# Fitting a nanobody to holo-[acyl-carrier-protein] synthase

A surface that mixes hydrocarbon with charge poses a double problem: a binder must cover the nonpolar groups without stranding charged ones away from water or a partner. This site on holo-[acyl-carrier-protein] synthase, from a Gemmatimonadales bacterium, is such a surface. Its helices carry aliphatic, aromatic and basic side chains beside a strand bearing aspartates.

Target sequence: MVSSVTLIGVGIDLIDLERVRTLLARKGEQAMTRFFSAGERDYLATRPDATGHAAARIAAKEAVYKAMQALDGARAIGWREIEVSRDGEGKPAIALHGLAARLSDESGGLRIQVSLTHSATSAGAIAIVEAP

Starting nanobody (VHH): EVQLVESGGGLVQPGGSLRLSCAASGYSVSRYVNGWYRQAPGKGREFVAAIDLLGDTEYADSVKGRFTISRDNSKNTVYLQMNSLRAEDTAVYYCAARYYFYPKKTYWGQGTQVTVSS

Folding the sequences together gives this model.
Amino acid sequence: MVSSVTLIGVGIDLIDLERVRTLLARKGEQAMTRFFSAGERDYLATRPDATGHAAARIAAKEAVYKAMQALDGARAIGWREIEVSRDGEGKPAIALHGLAARLSDESGGLRIQVSLTHSATSAGAIAIVEAP
Amino acid sequence: EVQLVESGGGLVQPGGSLRLSCAASGYSVSRYVNGWYRQAPGKGREFVAAIDLLGDTEYADSVKGRFTISRDNSKNTVYLQMNSLRAEDTAVYYCAARYYFYPKKTYWGQGTQVTVSS
């Protein structure tokens, strides 16, 4: 027996680390609370170079956001509604909240996979979103 | 993909008010830096107001206290409330949008004419 899934979308985003660095230097507390959950902020506080890790997570949130846009109402999804967490193996994973979680529930529970990377100057992420 | 459509321009007397609207599609106004620019005949395009993705606003000195930028995320629309209008505010007003984190491109609307004349 073969299970089928429906591809909802694929998203990709690229972010200049310098733009993130500038935002954090000028408006750090505002930016951190706008983009990140408490858990994400706690994680970032443990990193020697928070800028790269923050940028990668922003890229992941945007990639997931783009991948969800085929769903009605998805334009209104906020930054913190797409939380970057880690699974039991320490790999990046996505937790949905608020409107994003409701849209996922209405679609039968979305499956979301992400891959994150960064270099000295850029961060990027790809997201694949499927419905059962 | 990204489209911005201005409306609300027109002819108004000095001291009057107008509210410009910029209806956006192809992106969420809450996720971009949104702004208003204007261009009078024979002059370059000049900055008027901006609202960033944190909700903070910035204004040109010539309009501070008279103009207010805002956005309505539910309508995906950016506004410019213009009060105490003067003849020197006469221009074509353009809305603009830019992705903050990788700003390769600024998206522009078609413009809406504001004329302040007695």

Every structure and outcome here is computed, so the effects on binding are plausible estimates rather than measurements. Numbering runs sequentially along each chain, not by an antibody scheme. Residues belong to the binder unless identified as the target's. Each step modifies the running best, initially the starting design, and its substitutions carry forward only where stated.

## Step 1: Leu53→Asp

Leu53, in CDR2, rests against target Phe35 and hydrogen-bonds through its backbone to target Arg34. With aspartate, the design is predicted to bind much worse. The backbone bond survives but the phenylalanine contact disappears, suggesting that a carboxylate is poorly suited to this nonpolar spot.

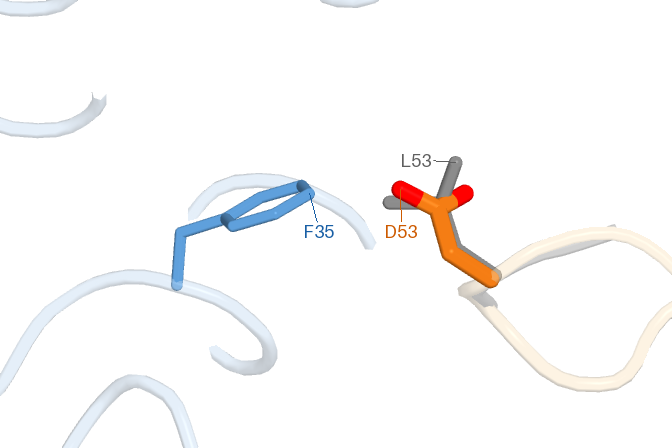
Leu53→Asp beside target Phe35, with the old side chain gray, the new one orange and the target blue. Each close-up shows one of several predicted models, with close polar atoms joined by dashes; the text goes by what most predictions agree on, which may be fewer bonds.

## Step 2: Ser28→Gly and Tyr102→Arg

Ser28, in CDR1, touches target Arg75, while Tyr102, in CDR3, lies against target Leu14 and Asp16. Predicted binding is stronger, and this variant becomes the running best. The Gly28 backbone hydrogen-bonds to target Tyr65, and Arg102 keeps the leucine contact while forming a salt bridge with target Asp16. Either glycine's backbone freedom or the new charge pair could be responsible.

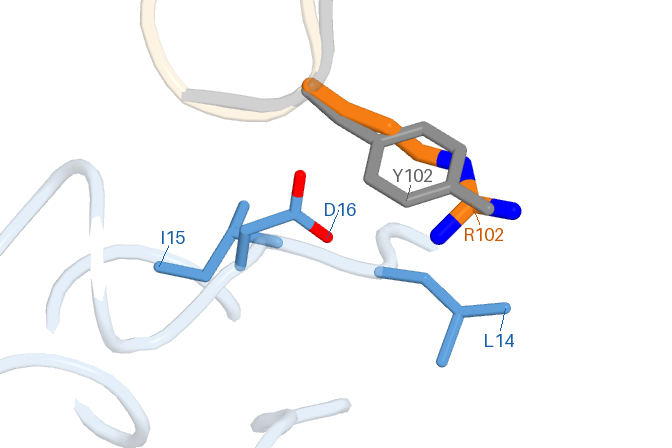
Tyr102→Arg with target Leu14, Ile15 and Asp16.

## Step 3: Gly28→Trp, Arg31→Ile and Tyr100→Phe

Gly28 bonds to target Tyr65, and Tyr100 to target Arg19 and Leu23. Arg31 pairs with target Glu62, lies against target Tyr65 and Trp79, and bonds to the backbone of target Ile77. The variant is expected to be a far weaker binder. Trp28 makes broad contact, but Ile31 cannot form the salt bridge, and Phe100 lacks the hydroxyl for bonding to the target backbone. Added nonpolar contact apparently fails to replace these polar links.

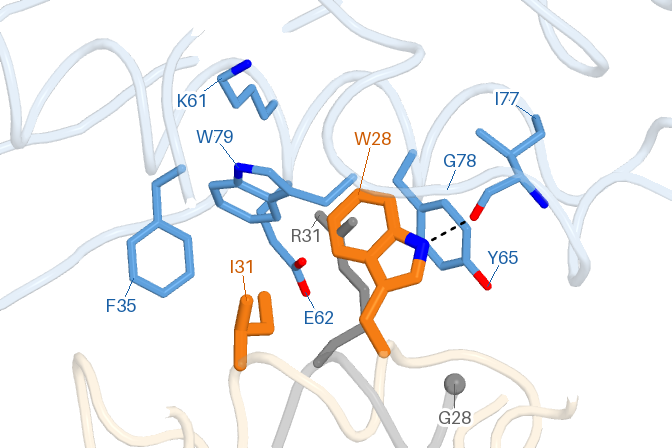
Gly28→Trp and Arg31→Ile near target Glu62, Tyr65, Ile77 and Trp79.

## Step 4: Ser30→Asn, Arg31→Leu and Phe101→Met

Ser30 grazes target Arg34 and Trp79, and Arg31 pairs with target Glu62. Phe101 occupies a pocket lined by target Ile15, Val20, Leu23, Phe35, Ile58 and Trp79. Predicted binding is much weaker. Asn30 and Leu31 touch target Trp79, but the salt bridge is gone, and within the pocket Met101 reaches only target Ile15 and Ile58. Both losses plausibly contribute.

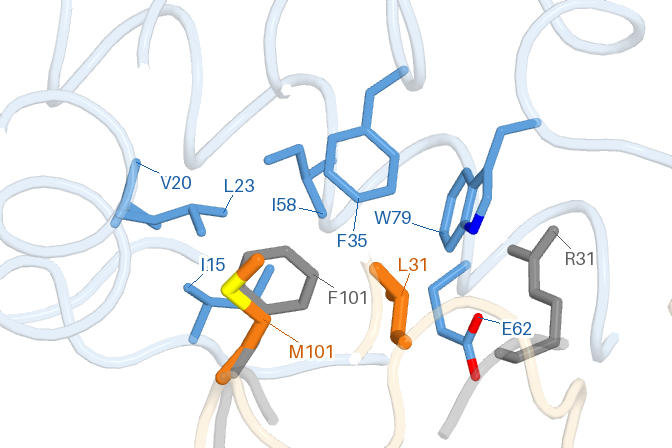
Phe101→Met and Arg31→Leu among target Ile15, Phe35, Ile58, Glu62 and Trp79.

## Step 5: Arg31→Gly and Asp56→Met

Arg31 and Asp56 form salt bridges with target Glu62 and Lys27, respectively. Replacing both gives a design predicted to bind worse. The new residues only brush the target, although Ser30 gains a hydrogen bond to target Trp79. The missing charge pairs are the likely cost, but their shares cannot be separated.

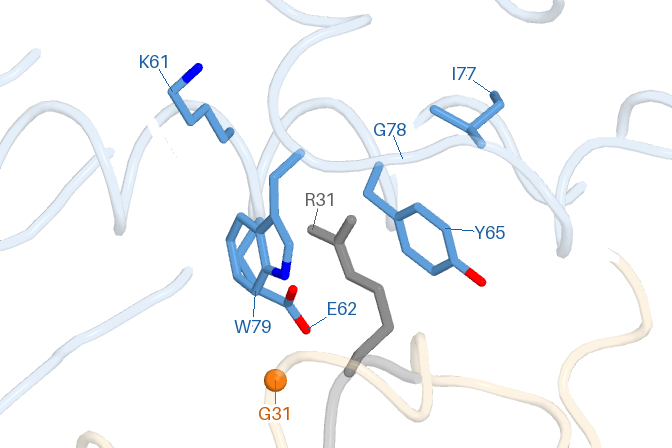
Arg31→Gly with target Glu62, Tyr65, Ile77 and Trp79.

## Step 6: Gly28→Tyr, Arg31→Leu and Pro103→Asp

In the running best, Gly28 bonds to target Tyr65, Arg31 pairs with target Glu62, and Pro103 leans on target Arg19. The variant is predicted to bind far worse. Tyr28 and Leu31 find aromatic neighbors, and Asp103 forms a salt bridge with target Arg19. That new pair evidently does not offset the other changes, which include the loss of CDR1's polar bonds.

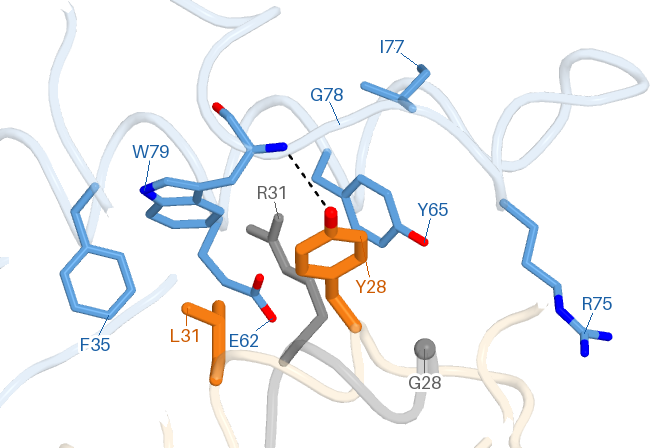
Arg31→Leu and Gly28→Tyr near target Phe35, Glu62, Tyr65 and Trp79.

## Step 7: Gly28→Tyr and Leu54→Glu

Gly28 bonds to target Tyr65, while Leu54 lies across target Lys27, Gln30, Ala31 and Arg34. A much weaker binder is expected. Glu54 pairs with target Lys27 but covers less of the adjoining helix. Tyr28 touches target Tyr65, Gln69 and Arg75 without glycine's hydrogen bond, and Arg31 loses its bond to target Ile77. Either substitution may disturb how the loops sit.

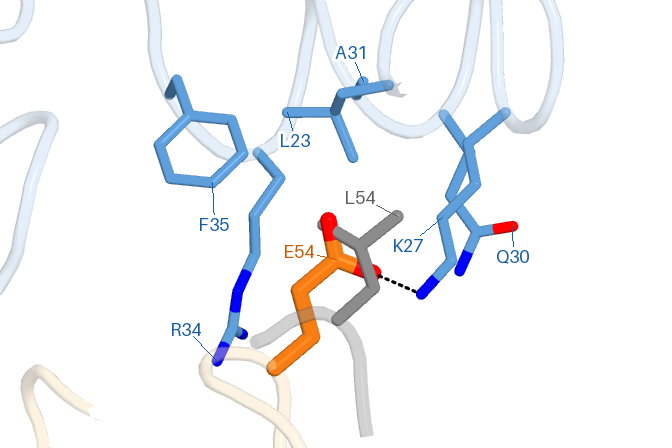
Leu54→Glu beside target Lys27, Gln30, Ala31 and Arg34.

## Step 8: Ser30→Thr, Asp56→Thr and Phe101→Tyr

Ser30 sits at the margin of the interface, Asp56 pairs with target Lys27, and Phe101 fills the nonpolar pocket. Predicted binding is far weaker. The variant cannot be placed reliably on the target, so its contacts are unknown. Burying a hydroxyl and removing a salt bridge are both possible penalties.

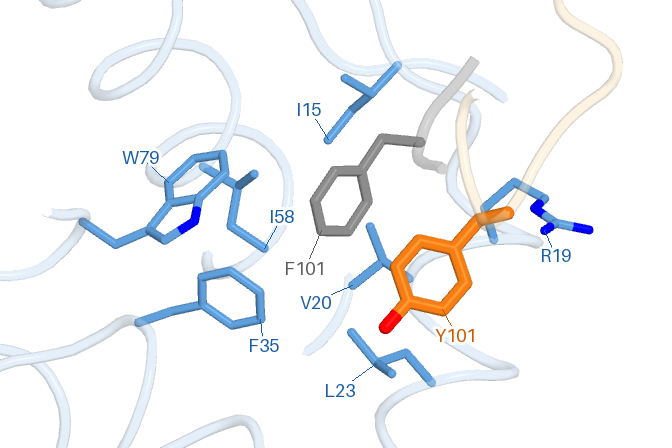
Phe101→Tyr, superimposed on the earlier design's pose, among target Ile15, Val20, Leu23, Phe35 and Ile58.

## Step 9: Lys105→Glu

Lys105, in CDR3, has no persistent contact with the target. Reversing its charge leaves predicted binding about the same, and the running best keeps lysine. Glu105 also stays clear of the target. Arg102, however, exchanges target Asp16 for Asp13, bonds to the backbone of target Leu14, and approaches the like charge of target Lys66. These shifts may roughly cancel.

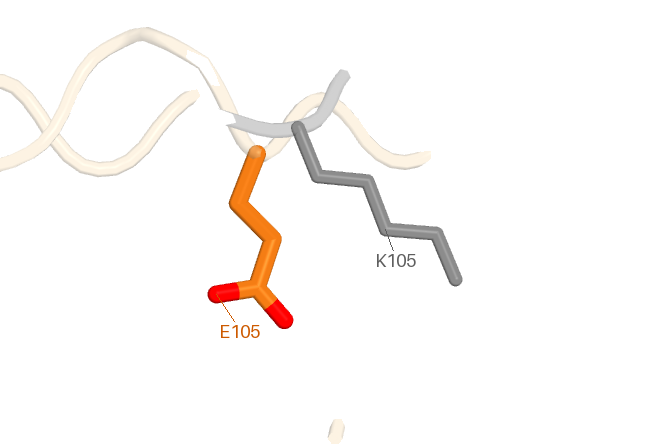
Lys105→Glu, with no target residue near enough to draw.

## Step 10: Ser30→Arg, Tyr100→Lys and Phe101→Leu

Ser30 skims target Arg34 and Trp79, Tyr100 lies against target Arg19 and Leu23, and Phe101 sits in the pocket. This combination is expected to be a much weaker binder. No dependable arrangement of the complex emerges. Removing neighboring aromatic rings while adding positive charge near target arginines is a plausible cause, but there are no contacts to confirm it.

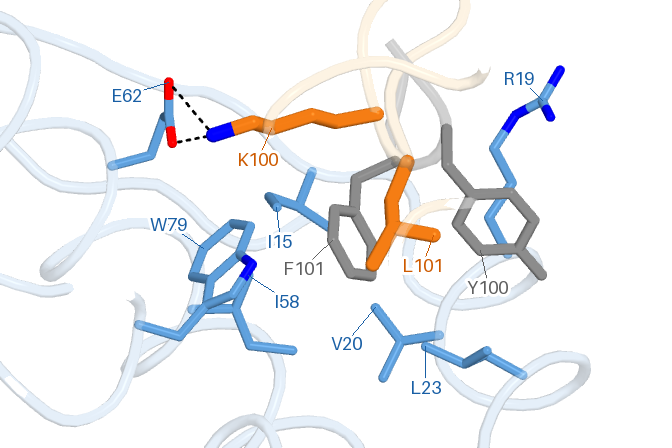
Phe101→Leu and Tyr100→Lys with target Ile15, Arg19, Leu23 and Ile58.

## Step 11: Leu53→Ile

Leu53 touches target Phe35 and bonds through its backbone to target Arg34. With its isomer, the design is predicted to bind about equally well, so the running best stands. Ile53 preserves both interactions. Taken with the aspartate of step 1, this suggests that nonpolar character matters more here than branching.

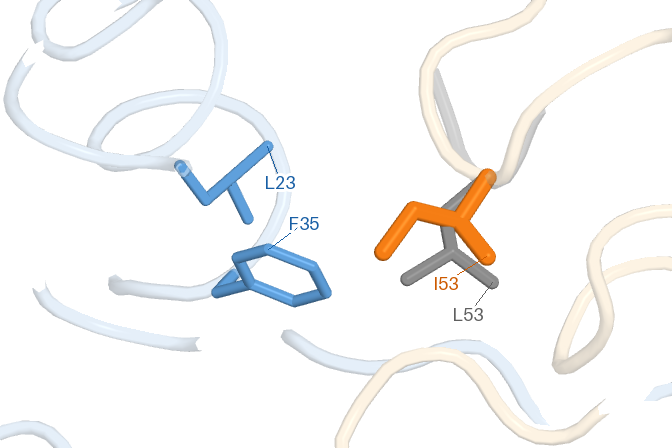
Leu53→Ile beside target Leu23 and Phe35.

## Step 12: Val29→Ile, Leu53→Ile and Arg98→Gln

Val29 makes no lasting target contact, Leu53 meets target Phe35, and Arg98 sits near another positive residue, target Arg19. The design is predicted to bind better, and all three substitutions enter the running best. Ile53 keeps leucine's contacts, while neither Ile29 nor Gln98 engages the target. Since Ile53 alone is neutral, relief of charge repulsion is an attractive explanation, though an indirect effect of Ile29 remains possible.

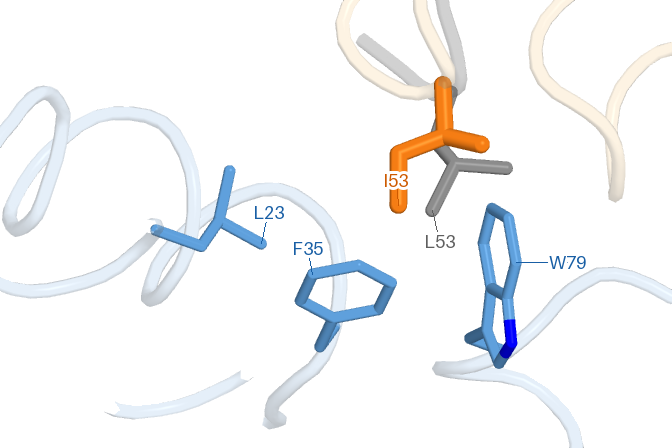
Leu53→Ile with target Leu23, Phe35 and Trp79.

## Step 13: Arg31→Gln, Ile53→Leu and Arg102→Ser

Arg31 and Arg102 pair with target Glu62 and Asp16, respectively, and Ile53 touches target Phe35. Predicted binding becomes much weaker. Gln31 still lies against target Tyr65 and Trp79, but both salt bridges vanish, and Tyr27 loses its target contacts. Leu53 behaves like isoleucine, which points to the loss of one or both arginines as the likely cause.

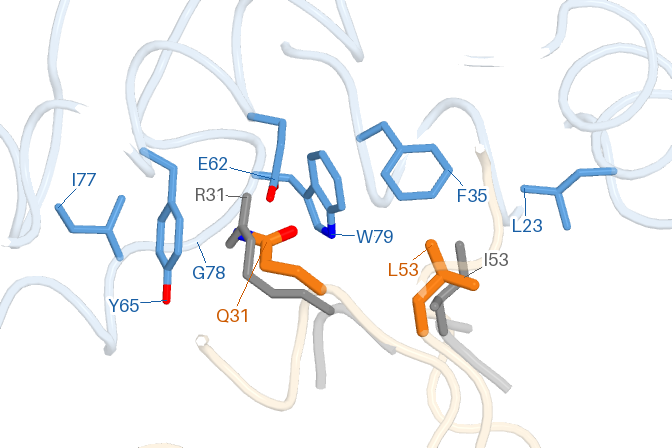
Arg31→Gln and Ile53→Leu near target Phe35, Glu62, Tyr65 and Trp79.

## Step 14: Tyr27→Gln, Asp56→Ile and Phe101→Leu

Tyr27 covers target Tyr65, Lys66 and Gln69, and Asp56 pairs with target Lys27. Phe101 fills the pocket, its backbone bonded to that of target Asp16. The variant is predicted to bind much worse. Gln27 disengages, Ile56 touches the target without a salt bridge, and Leu101 retains only target Ile15. The cost is probably shared among the three loops.

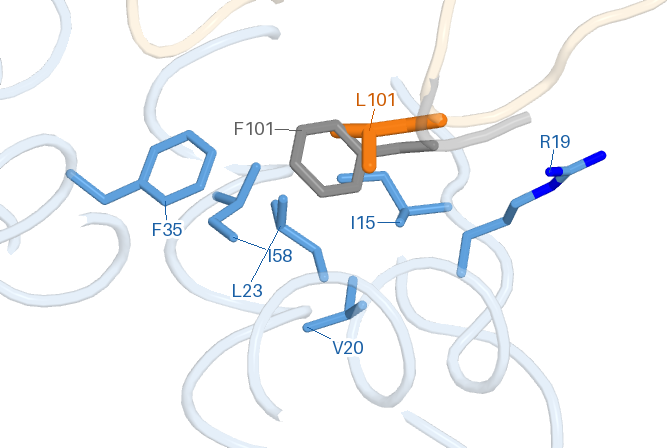
Phe101→Leu among target Ile15, Val20, Leu23, Phe35 and Ile58.

## Step 15: Gly28→Val

Gly28 offers only its backbone to target Tyr65. With valine, the design is expected to be a far weaker binder. Val28 touches target Tyr65 and Arg75, but the hydrogen bond is lost, as are the contacts of neighboring Tyr27. This isolated substitution suggests that the loop needs a close approach or a backbone shape that a branched side chain prevents.

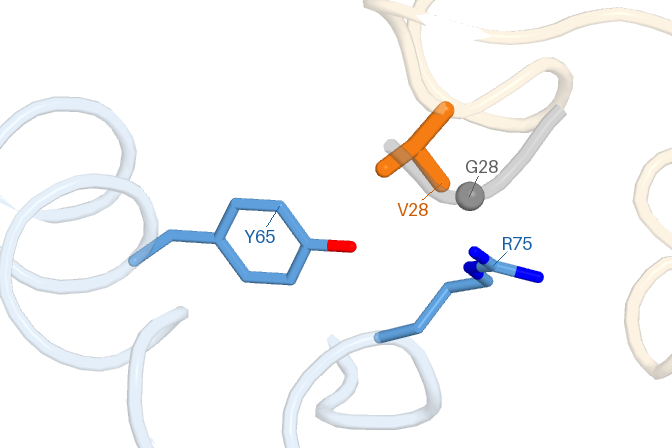
Gly28→Val with target Tyr65 and Arg75.

## Step 16: Asp56→Ser, Tyr100→Gly and Phe101→Leu

Asp56 pairs with target Lys27, Tyr100 rests on target Arg19 and Leu23, and Phe101 occupies the pocket. Predicted binding is far weaker after these substitutions. Ser56 hydrogen-bonds to the lysine, Gly100 loses contact, and Leu101 misses target Leu23 and Phe35. Tyr99 and Arg102 also lose interactions with the target strand, so the aromatic pair may help seat the rest of CDR3.

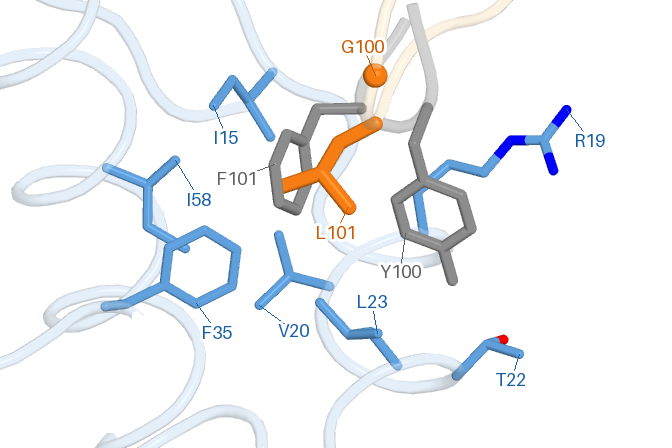
Phe101→Leu and Tyr100→Gly near target Ile15, Arg19, Leu23 and Phe35.

## Step 17: Gly28→Pro and Ser30→Gly

Gly28 bonds to target Tyr65, while Ser30 lightly touches target Arg34 and Trp79. The resulting design is predicted to bind far worse. Gly30 remains peripheral. Pro28, like valine, meets target Tyr65 and Arg75 without the hydrogen bond, and Tyr27 slips off target Gln69. Proline's constrained backbone is a likely cause, although Gly30 may contribute.

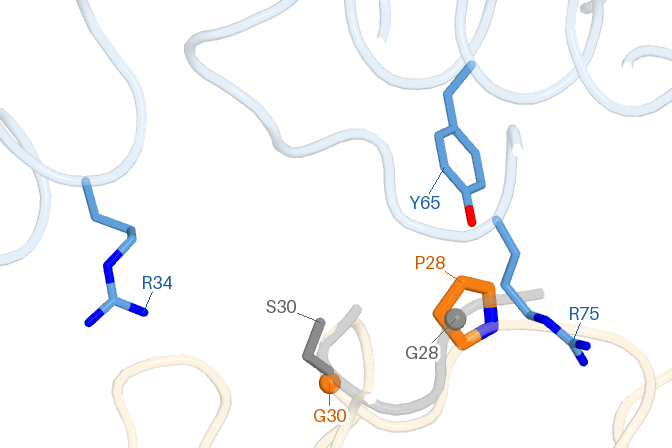
Gly28→Pro and Ser30→Gly with target Arg34, Tyr65 and Arg75.

## Step 18: Lys105→Glu

Lys105 still makes no sustained target contact, in a design that now carries Ile29, Ile53 and Gln98. The variant is expected to be a stronger binder and becomes the running best. Glu105 stays off the target, while Arg102 again switches from target Asp16 to Asp13 and bonds to the backbone of target Leu14. The same switch accompanies no gain in step 9, so the contacts do not explain the difference. The effect may depend on the surrounding sequence.

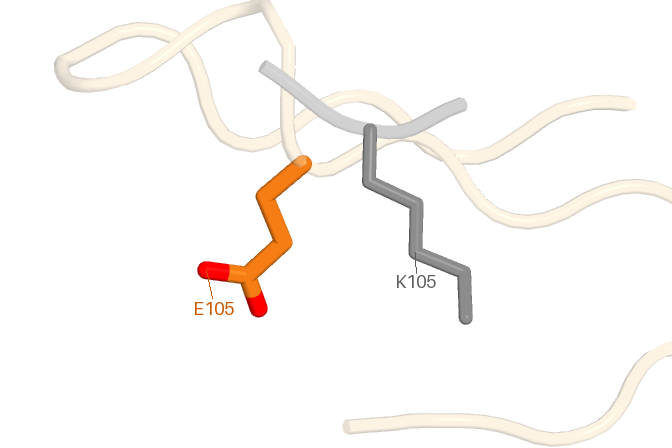
Lys105→Glu, too far from the target for any of its residues to appear.

## The resulting design

The design from step 18 is the best overall and is predicted to bind far better than the start, with a confidently modelled interface. It carries Ser28→Gly, Val29→Ile, Leu53→Ile, Arg98→Gln, Tyr102→Arg and Lys105→Glu.

Final sequence: EVQLVESGGGLVQPGGSLRLSCAASGYGISRYVNGWYRQAPGKGREFVAAIDILGDTEYADSVKGRFTISRDNSKNTVYLQMNSLRAEDTAVYYCAAQYYFRPKETYWGQGTQVTVSS

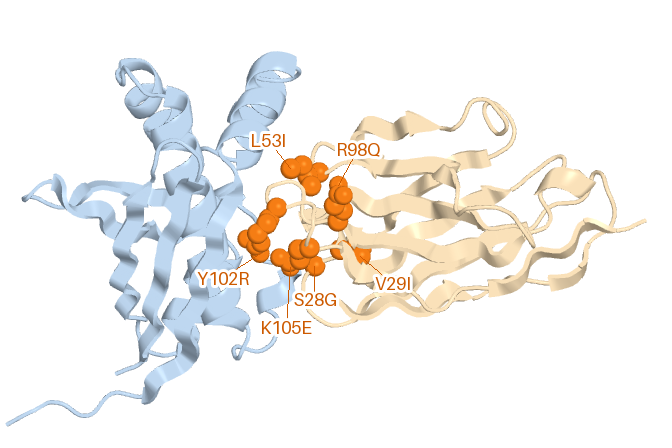
The whole final complex, with the target pale blue, the binder pale orange and side chains that differ from the start as orange spheres.

## What this target wants from a binder

In CDR3, the predictions favor an aromatic core bordered by polar bonds. Phe101 fills the nonpolar pocket, Tyr100 lies on target Arg19 and Leu23, and Tyr99 and Arg102 engage the acidic strand. Neutral Gln98 avoids placing a positive charge near target Arg19, while Glu105 helps in only one of the backgrounds tried.

In CDR1, they favor glycine at 28, which appears to let Tyr27 settle against the target, and arginine at 31, which combines aromatic contact with a salt bridge to target Glu62. In CDR2, they favor leucine or isoleucine at 53, leucine at 54, and aspartate at 56 opposite target Lys27.

The clearest things to avoid are aspartate at 53 and valine at 28, each tested alone. Every variant that replaces Gly28, Arg31, Asp56, Tyr100 or Phe101 also has weaker predicted binding, though most of that evidence comes from combined substitutions. At this site, the predictions generally favor preserving loop fit, charge pairs and a filled pocket over adding bulk for extra contact.